Researcher: How does an antibody grip a mostly helical patch where exposed carboxylates, which need polar partners, sit beside greasy side chains? The target is a UPF0033 domain-containing protein from Actinomycetes.

Target sequence: MTPAAMIPAAVCDGGALDCGGGLLIAIRRALSGIAVGEILEIRSQAPSVAIDLPAWCDLAGHPLEQVGRSESTASYFVRRGR

Starting antibody Fv: VH: DVQLVESGGGLVQPGGSLRLSCTVSGITFSYYLTTWVRQAPGKGLEYIGYISSLGYTRYADSVKGRFTISKDTSKNTVYLQMNSLRAEDTAVYYCARTDSESLSLYLWGQGTLVTVSS VL: DIQMTQSPSTLSASVGDRVTITCQSSQNVFNNNYLSWYQQKPGKAPKLLIYWASSLQSGVPSRFSGSGSGTEFTLTISSLQPDDFATYYCAGGLSIFIYTFGQGTKLEIK

Predicted starting complex, target first:
Amino acid sequence: MTPAAMIPAAVCDGGALDCGGGLLIAIRRALSGIAVGEILEIRSQAPSVAIDLPAWCDLAGHPLEQVGRSESTASYFVRRGR
Amino acid sequence: DVQLVESGGGLVQPGGSLRLSCTVSGITFSYYLTTWVRQAPGKGLEYIGYISSLGYTRYADSVKGRFTISKDTSKNTVYLQMNSLRAEDTAVYYCARTDSESLSLYLWGQGTLVTVSS
Amino acid sequence: DIQMTQSPSTLSASVGDRVTITCQSSQNVFNNNYLSWYQQKPGKAPKLLIYWASSLQSGVPSRFSGSGSGTEFTLTISSLQPDDFATYYCAGGLSIFIYTFGQGTKLEIK
């Protein structure tokens, strides 16, 4: 049912912060704290993250593997690629 | 070492279409984001949109629905398809590349001129 | 959306002068510092000078510097050189990878 590959090694809860409100800095810090190949779960209530994060992940070399939604919160599962 | 070269500009009538190319030369890899920016004669710079290496795109409101950015990875080329062209689309069109450190337009091509005129 | 206003529109200066160009945004830019400065000479593409408000791009002379946060930003050239006569643009946005450019500041020889 649930893929085992999506178990996160860390969670970054941004709340209502968007990438410009400090979330991107927090994401970069959290990624440096997990191993290459591990998953960071980013939780966000900011709609702009759905637009900004995929392009940033692509540019930074950290694949965005899965997106989940629950009411007002989105979860982004990002694999540290390097 | 890395260069961007735009091509495909020219004269086109209002309502017409034109496809621009942005070709990358030199050795580059994987993690890139290419942005189109235009500059009308004697005017300032205007953001058009971008495409990431995996194909995520975004467009300025002024061109949304008329312009499409795409890529052909095998040719190291990004395209700007411009449809329903108007006189106000007359400009030099630049492609530019963003890196993960600056998140800014650190590398630019030399531009290609598009003239929309009867 | 966000608007970027540069001052002055035209600036006349002599070699050796210290010059300052300002950029004001209608809203706080991304991270309060997502603002870049570009130099453009006639017939040429823009060239990145400063990113994240104050970081100097590789290969750019140290006489260029940037400062500011939020809605107000400054580009300074500490001692103007002949190669610096050009048009300067600020650019920033409310999100990464989206840019609004200022209208430009033309720096002319006096």
């Amino acid at each position: 049912m649930t893929p085992a590959a999506m178990i996160p090694a860390a969670v970054c809860d941004g709340g209502a912060l968007d990438c410009g409100g400090g979330l991107l800095i927090a994401i970069r810090r959290a990624l440096s704290g997990i191993a290459v190949g591990e998953i960071l779960e980013i939780r966000s209530q900011a709609p702009s993250v759905a637009i900004d994060l995929p392009a940033w992940c692509d540019l930074a070399g950290h694949p965005l593997e899965q997106v989940g939604r629950s009411e007002s919160t989105a979860s982004y599962f990002v694999r540290r690629g390097r | 070492d890395v260069q961007l070269v735009e091509s495909g500009g020219g004269l086109v009538q209002p309502g017409g279409s034109l496809r621009l190319s942005c070709t990358v030369s030199g050795i580059t890899f994987s993690y890139y984001l290419t942005t189109w920016v235009r500059q009308a004669p004697g005017k300032g710079l205007e953001y058009i949109g971008y495409i990431s290496s995996l194909g995520y795109t975004r467009y300025a409101d002024s061109v949304k629905g008329r312009f499409t950015i795409s890529k052909d990875t095998s040719k190291n080329t990004v395209y700007l398809q411009m449809n329903s062209l108007r006189a106000e689309d007359t400009a030099v069109y630049y492609c530019a590349r963003t890196d993960s450190e600056s998140l800014s337009l650190y590398l630019w091509g030399q531009g290609t001129l598009v003239t929309v005129s009867s | 959306d966000i608007q970027m206003t540069q001052s002055p529109s035209t600036l006349s200066a002599s070699v050796g002068d210290r010059v300052t160009i300002t950029c004001q945004s209608s809203q706080n830019v991304f991270n309060n510092n997502y603002l870049s400065w570009y130099q453009q000479k006639p017939g040429k593409a823009p060239k990145l000078l400063i990113y994240w408000a104050s970081s100097l791009q590789s290969g750019v002379p140290s006489r260029f510097s940037g400062s500011g946060s939020g809605t107000e930003f400054t580009l300074t050239i500490s001692s103007l050189q002949p190669d610096d006569f050009a048009t300067y643009y600020c650019a920033g946005g409310l999100s990464i990878f989206i840019y609004t450019f200022g209208q430009g500041t033309k720096l002319e020889i006096k």

Modeller: Every structure and effect on binding here is a computational prediction, not a measurement. Numbering is sequential along each chain. Antibody residues are marked heavy or light, and the rest are the target's. Initially, heavy CDR-H2 surrounds Asp58, while light CDR-L3 lies against Leu24, Asp52, Ala55, Trp56 and Leu59.

Researcher: What is your best estimate for light N33Y+S95R?

Modeller: Binding strengthens, by this estimate. In CDR-L3, light Ser95 only grazes Asp52, whereas arginine forms a salt bridge with it and rests against Ile51. Heavy Arg58 loses its own bridge to Asp52. Light position 33 has no steady contact before or after, so the arginine is the likelier cause, though it isn't isolated. Both mutations enter the parent sequence, the best design so far.

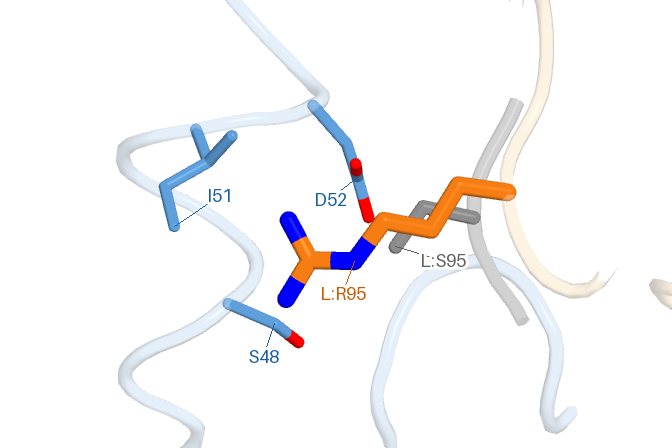
Light S95R near target Ser48, Ile51 and Asp52, with the old side chain gray, the new one orange and target residues blue. Each close-up shows one of several predicted models, with close polar atoms joined by dashes; only those that persist from model to model count as bonds in the text.

Researcher: What happens to binding with light I96L?

Modeller: It probably improves. Both isomers touch Trp56, but leucine comes with a backbone hydrogen bond to Asp52, and light Arg95 gains a salt bridge with Asp18. Moving the branch away from the backbone may let the loop settle better. Leucine is carried forward.

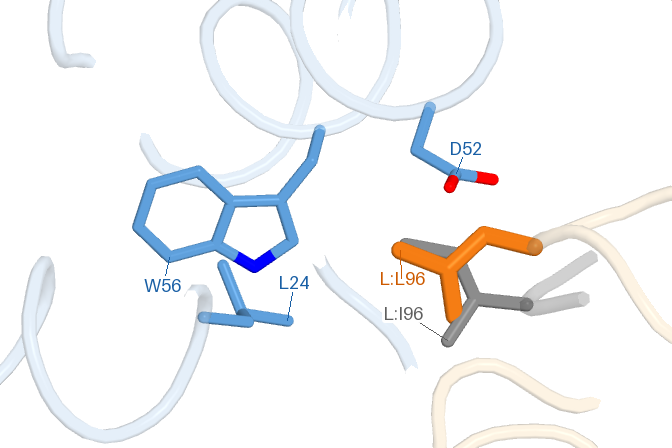
Light I96L with target Leu24, Asp52 and Trp56.

Researcher: Does heavy Y50R + light F97S hold on more tightly?

Modeller: Seemingly not; its predicted grip loosens greatly. In the parent sequence, heavy Tyr50 covers Ala55, and light Phe97 covers Ala55, Trp56 and Leu59. The variant has no reliable pose. Stripping both rings from a nonpolar surface is a plausible cause, but I can't divide the blame.

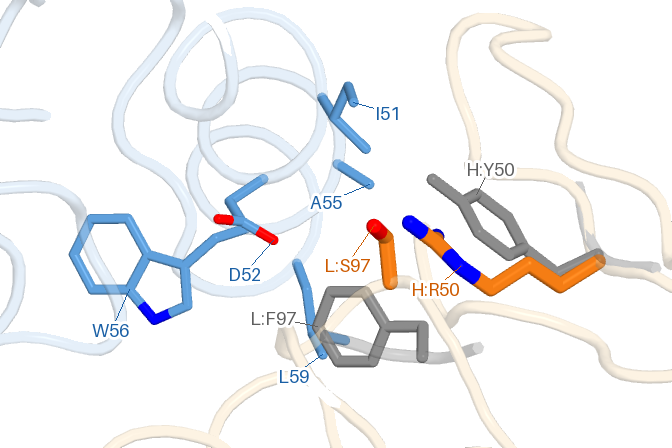
Heavy Y50R + light F97S laid onto the earlier pose, with target Ile51, Asp52, Ala55, Trp56 and Leu59.

Researcher: True or false: light R95K binds less well than the parent sequence.

Modeller: True, as modelled. Arginine bridges Asp18 and Asp52, hydrogen-bonds to Ser48 and touches Ile51. Lysine keeps only the Asp52 bridge, and light Leu96 loses its backbone bond. Charge alone seems insufficient, since the broad guanidinium group can serve several partners at once.

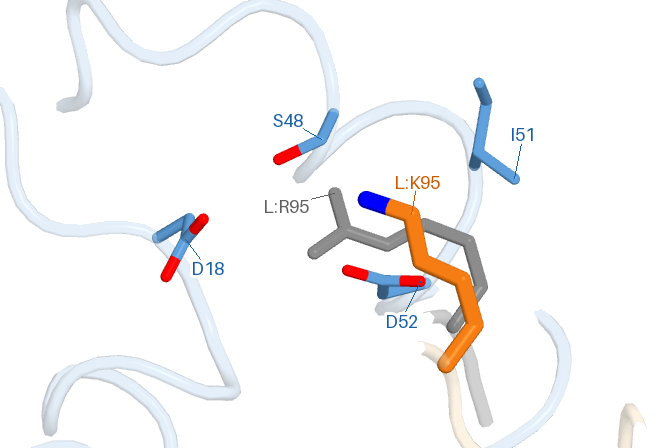
Light R95K with target Asp18, Ser48, Ile51 and Asp52.

Researcher: Does heavy Y31H + light N32L strengthen, weaken or preserve binding?

Modeller: It strengthens it, by this estimate. In CDR-H1, heavy Tyr31 touches Leu59, Gly61 and Arg82. Histidine gives up Arg82 but hydrogen-bonds to the Asp58 backbone, so the smaller polar ring may suit this helix end. Heavy Leu33 also reaches Leu59 and heavy Glu101 bonds to Arg28, although light Phe30 leaves Cys19 and Gly20. Light position 32 has no steady contact either way, and its share is unknown. Both mutations are kept.

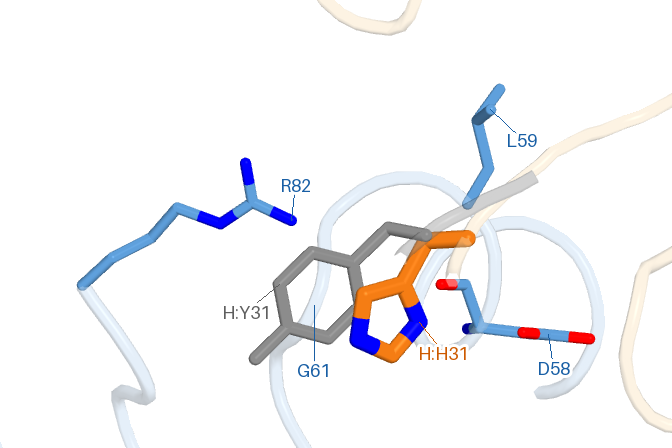
Heavy Y31H with target Asp58, Leu59, Gly61 and Arg82.

Researcher: How does binding respond to heavy G55H+D99I?

Modeller: It probably deteriorates sharply. Heavy Gly55 skims Asp58 and histidine finds no steady partner, while heavy position 99 only brushes Leu59 in either form. Elsewhere, heavy Leu33 and heavy Thr98 lose Leu59, and the heavy Glu101 bond to Arg28 goes. Altered loop shape could be responsible.

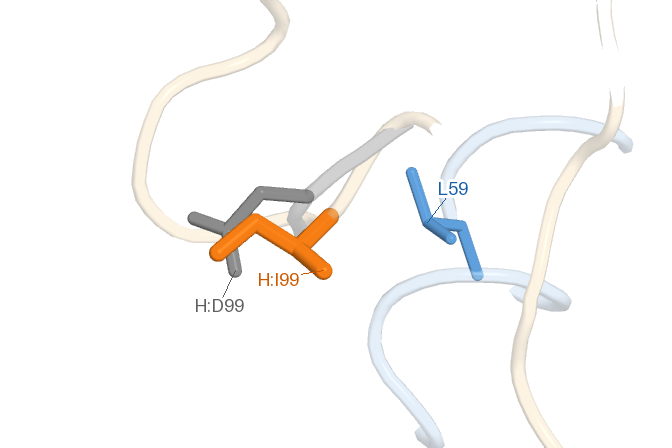
Heavy D99I beside target Leu59.

Researcher: Is the hold tighter with heavy S52T+D99S?

Modeller: Seemingly not; the predicted grip stays similar. Threonine retains the hydrogen bond of heavy Ser52 to Asp58 and adds contact with Ala55. Heavy position 99 remains marginal. Preserving the hydroxyl may be what counts, and the parent sequence stands.

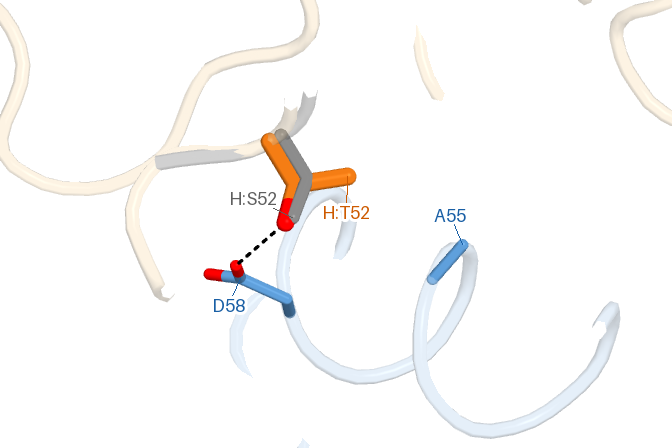
Heavy S52T with target Ala55 and Asp58.

Researcher: True or false: light Y34E weakens binding.

Modeller: False; it is predicted to bind about as well. In CDR-L1, light Tyr34 hydrogen-bonds to the Cys19 backbone and touches Gly20, while glutamate makes no lasting contact. Those loop contacts appear dispensable, but with no gain, tyrosine stays.

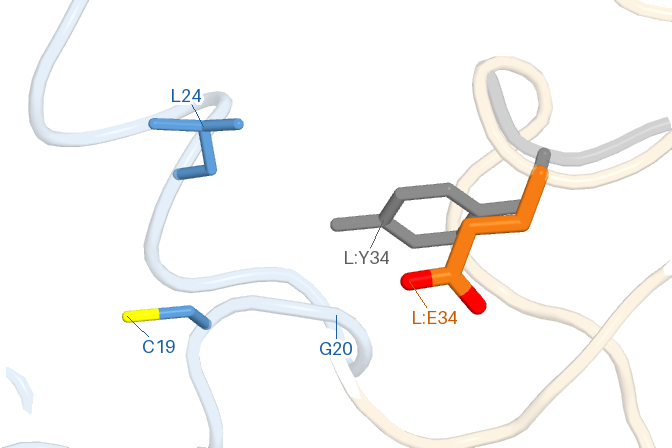
Light Y34E with target Cys19, Gly20 and Leu24.

Researcher: What do you estimate for light L96V?

Modeller: Binding is preserved, by this estimate. Light Leu96 now touches Cys19, Leu24, Asp52 and Trp56, and the shorter valine reaches only Cys19 and Asp52. The contacts don't explain why that costs so little, or why valine matches leucine when isoleucine doesn't. Leucine remains.

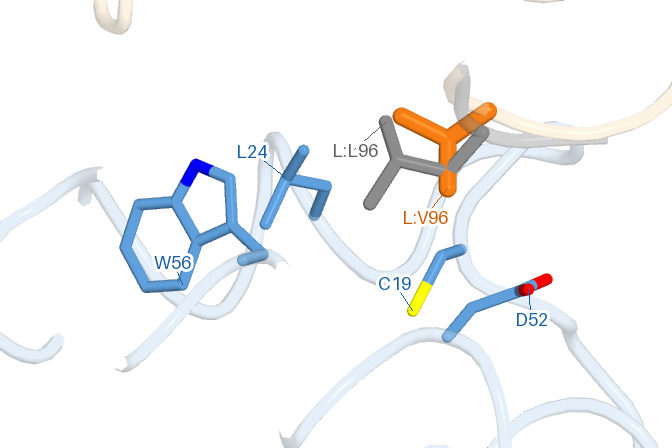
Light L96V with target Cys19, Leu24, Asp52 and Trp56.

Researcher: What happens with light N31V+L96W?

Modeller: Binding probably deteriorates. Valine keeps the Ile25 contact of light Asn31 and adds Gly22 and a backbone bond to Gly20. Tryptophan keeps leucine's partners, reaches Leu23 and Leu53, and hydrogen-bonds to Asp18. Yet heavy Ser52 and heavy Tyr56 stop packing against Asp58, and heavy Thr98 leaves Leu59. The bulky ring may displace the heavy chain, though either mutation could contribute.

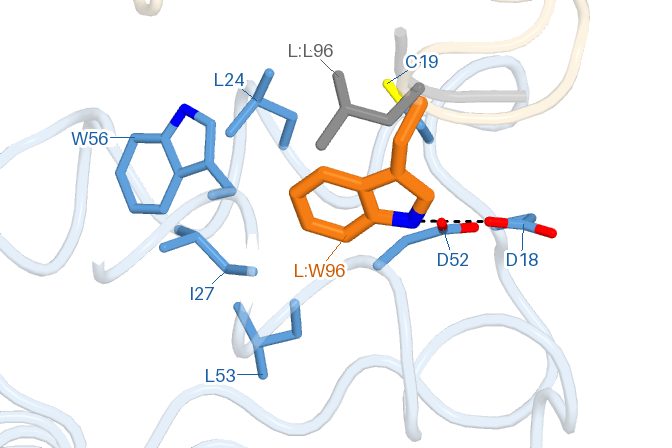
Light L96W with target Asp18, Cys19, Leu24, Ile27, Asp52, Leu53 and Trp56.

Researcher: Does heavy Y50G hold the target more tightly?

Modeller: Seemingly not; the modelled grip is far looser. Glycine leaves Ala55 without this tyrosine's cover, heavy Ser52 loses its Asp58 hydrogen bond, and heavy His31 slips off Leu59 and Gly61. The ring probably supports the surrounding interface as well as making its own contact.

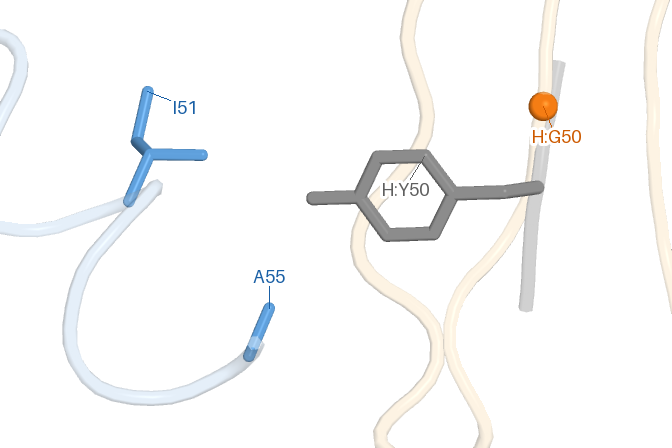
Heavy Y50G with target Ile51 and Ala55.

Researcher: True or false: heavy G55N + light L94V binds less well.

Modeller: True, much less well in the prediction. Asparagine makes no steady contact, and light position 94 stays at the fringe of Asp18, Gly20 and Gly21. Heavy Tyr50 loses Ala55, and heavy His31 loses Leu59 and Gly61. Both designs replacing heavy Gly55 fare badly, suggesting that this turn favors glycine's flexibility, but each carries a second mutation.

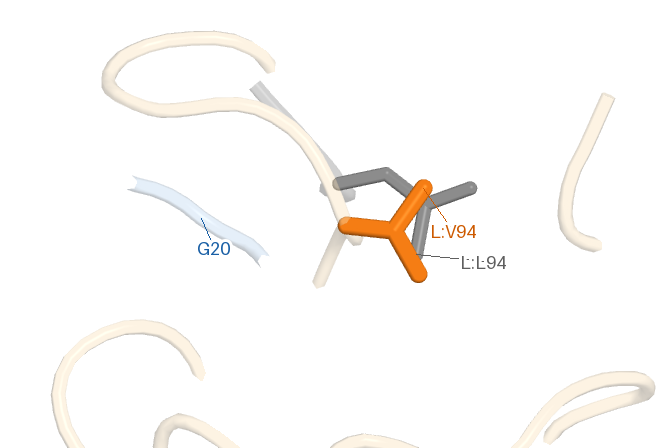
Light L94V beside target Gly20.

Researcher: What is your estimate for heavy S53A?

Modeller: Binding weakens greatly, by this estimate. Heavy Ser53 hydrogen-bonds to Asp58 through both backbone and side chain. Alanine keeps only the backbone bond, and heavy Thr98 loses Leu59. A carboxylate enclosed by a loop needs donors to replace water, which may be why one hydroxyl matters so much.

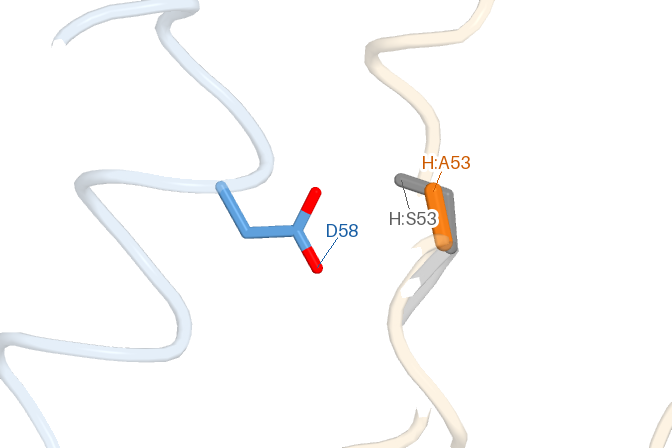
Heavy S53A beside target Asp58.

Researcher: What becomes of binding with light N31K+F97N?

Modeller: It probably deteriorates severely. Lysine loses the Ile25 contact of light Asn31, and light Tyr33 leaves Arg28. Asparagine hardly reaches Ala55, Trp56 or Leu59, which light Phe97 covers. A small polar group seems a poor match for that greasy patch, although lysine may share the blame.

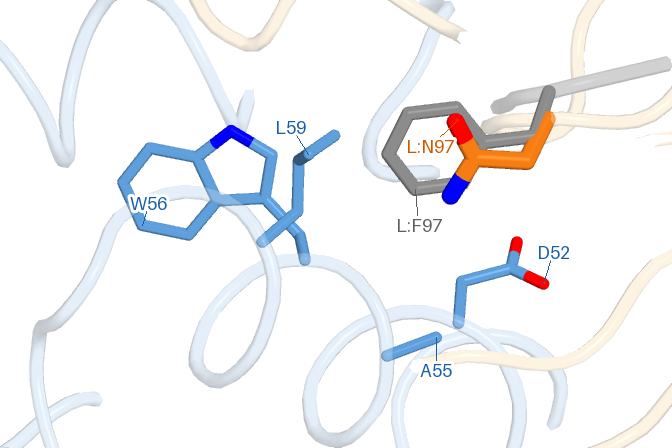
Light F97N with target Asp52, Ala55, Trp56 and Leu59.

Researcher: Does heavy L33Y+S53G grip more tightly?

Modeller: Seemingly not; the computed grip loosens greatly. Tyrosine trades the Leu59 contact of heavy Leu33 for a hydrogen bond to the Ala55 backbone, and glycine loses both bonds to Asp58. The pose shifts, with heavy Ser52 leaving Asp58 and heavy Tyr50 leaving Ala55. Given the alanine result, the missing hydroxyl could suffice, so tyrosine's own effect is unclear.

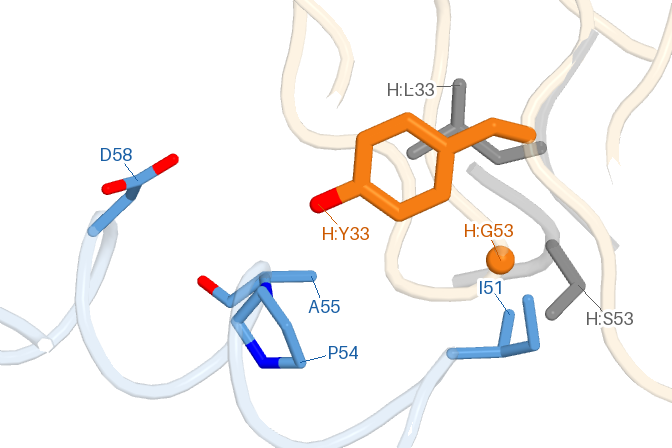
Heavy L33Y+S53G, with the old binder laid onto the new pose, near target Ile51, Pro54, Ala55 and Asp58.

Researcher: True or false: heavy T98L binds less well than the parent sequence.

Modeller: True, and the predicted loss is large. In CDR-H3, heavy Thr98 sits against Leu59, yet the larger leucine scarcely touches it. Heavy Tyr50 loses Ala55, and heavy Ser52 loses its Asp58 bond. I infer that fit matters more here than added hydrophobicity.

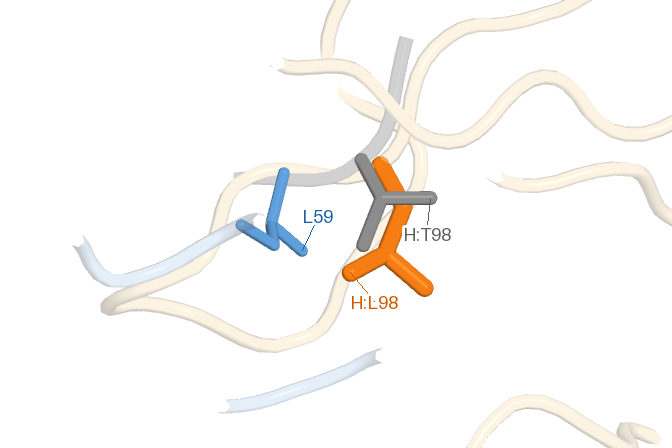
Heavy T98L beside target Leu59.

Researcher: Does heavy Y50D+R58S strengthen, weaken or preserve binding?

Modeller: It weakens it greatly, by this estimate. In this parent sequence, heavy Arg58 again bridges Asp52 and touches Ile51, while heavy Tyr50 covers Ala55. Neither replacement holds a contact, and heavy Leu33 and heavy Thr98 lose Leu59. Trading a positive charge for a negative one near Asp52 may hurt, but glycine's result suggests that losing the ring could be enough.

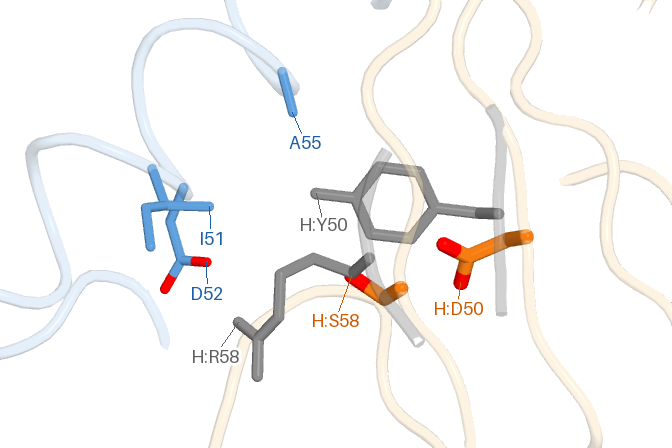
Heavy Y50D+R58S with target Ile51, Asp52 and Ala55.

Researcher: Which design is best overall?

Modeller: The one carrying heavy Y31H and light N32L+N33Y+S95R+I96L. It is predicted to bind far better than the start, with a confidently modelled interface.

Its sequence: VH: DVQLVESGGGLVQPGGSLRLSCTVSGITFSHYLTTWVRQAPGKGLEYIGYISSLGYTRYADSVKGRFTISKDTSKNTVYLQMNSLRAEDTAVYYCARTDSESLSLYLWGQGTLVTVSS VL: DIQMTQSPSTLSASVGDRVTITCQSSQNVFNLYYLSWYQQKPGKAPKLLIYWASSLQSGVPSRFSGSGSGTEFTLTISSLQPDDFATYYCAGGLRLFIYTFGQGTKLEIK

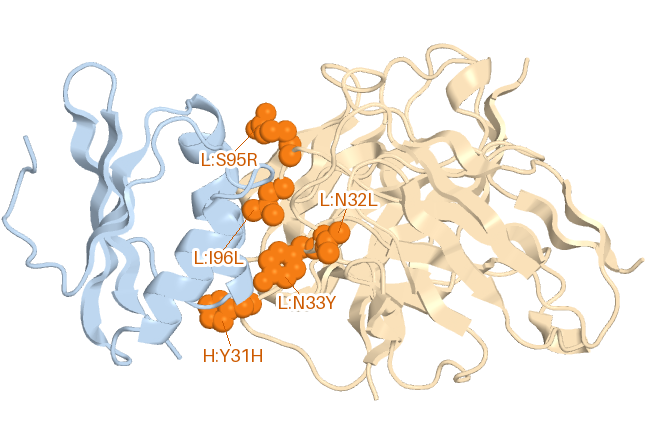
The whole final complex, target pale blue and binder pale orange, with side chains that differ from the start as orange spheres.

Researcher: What does this target want from a binder?

Modeller: The predictions favor matched partners for its acids and close cover for the nonpolar surface beside them. Asp58 wants hydrogen-bond donors: serine at heavy 53, serine or threonine at heavy 52, and the heavy Leu54 backbone, with heavy His31 bonding to the target's backbone. Asp52 pairs with heavy Arg58 and with light position 95, where arginine beats lysine.

For Ala55, Trp56 and Leu59, they favor heavy Tyr50, compact heavy Thr98 and, on evidence from paired mutations only, light Phe97. Light position 96 suits leucine or valine, while light position 34 tolerates glutamate.

They argue against removing the heavy Ser53 hydroxyl or the heavy Tyr50 ring, and against leucine at heavy 98. More tentatively, they warn against replacing heavy Gly55, putting small polar residues at light 97, or adding bulk at light 96, where extra contacts come with losses on the heavy chain.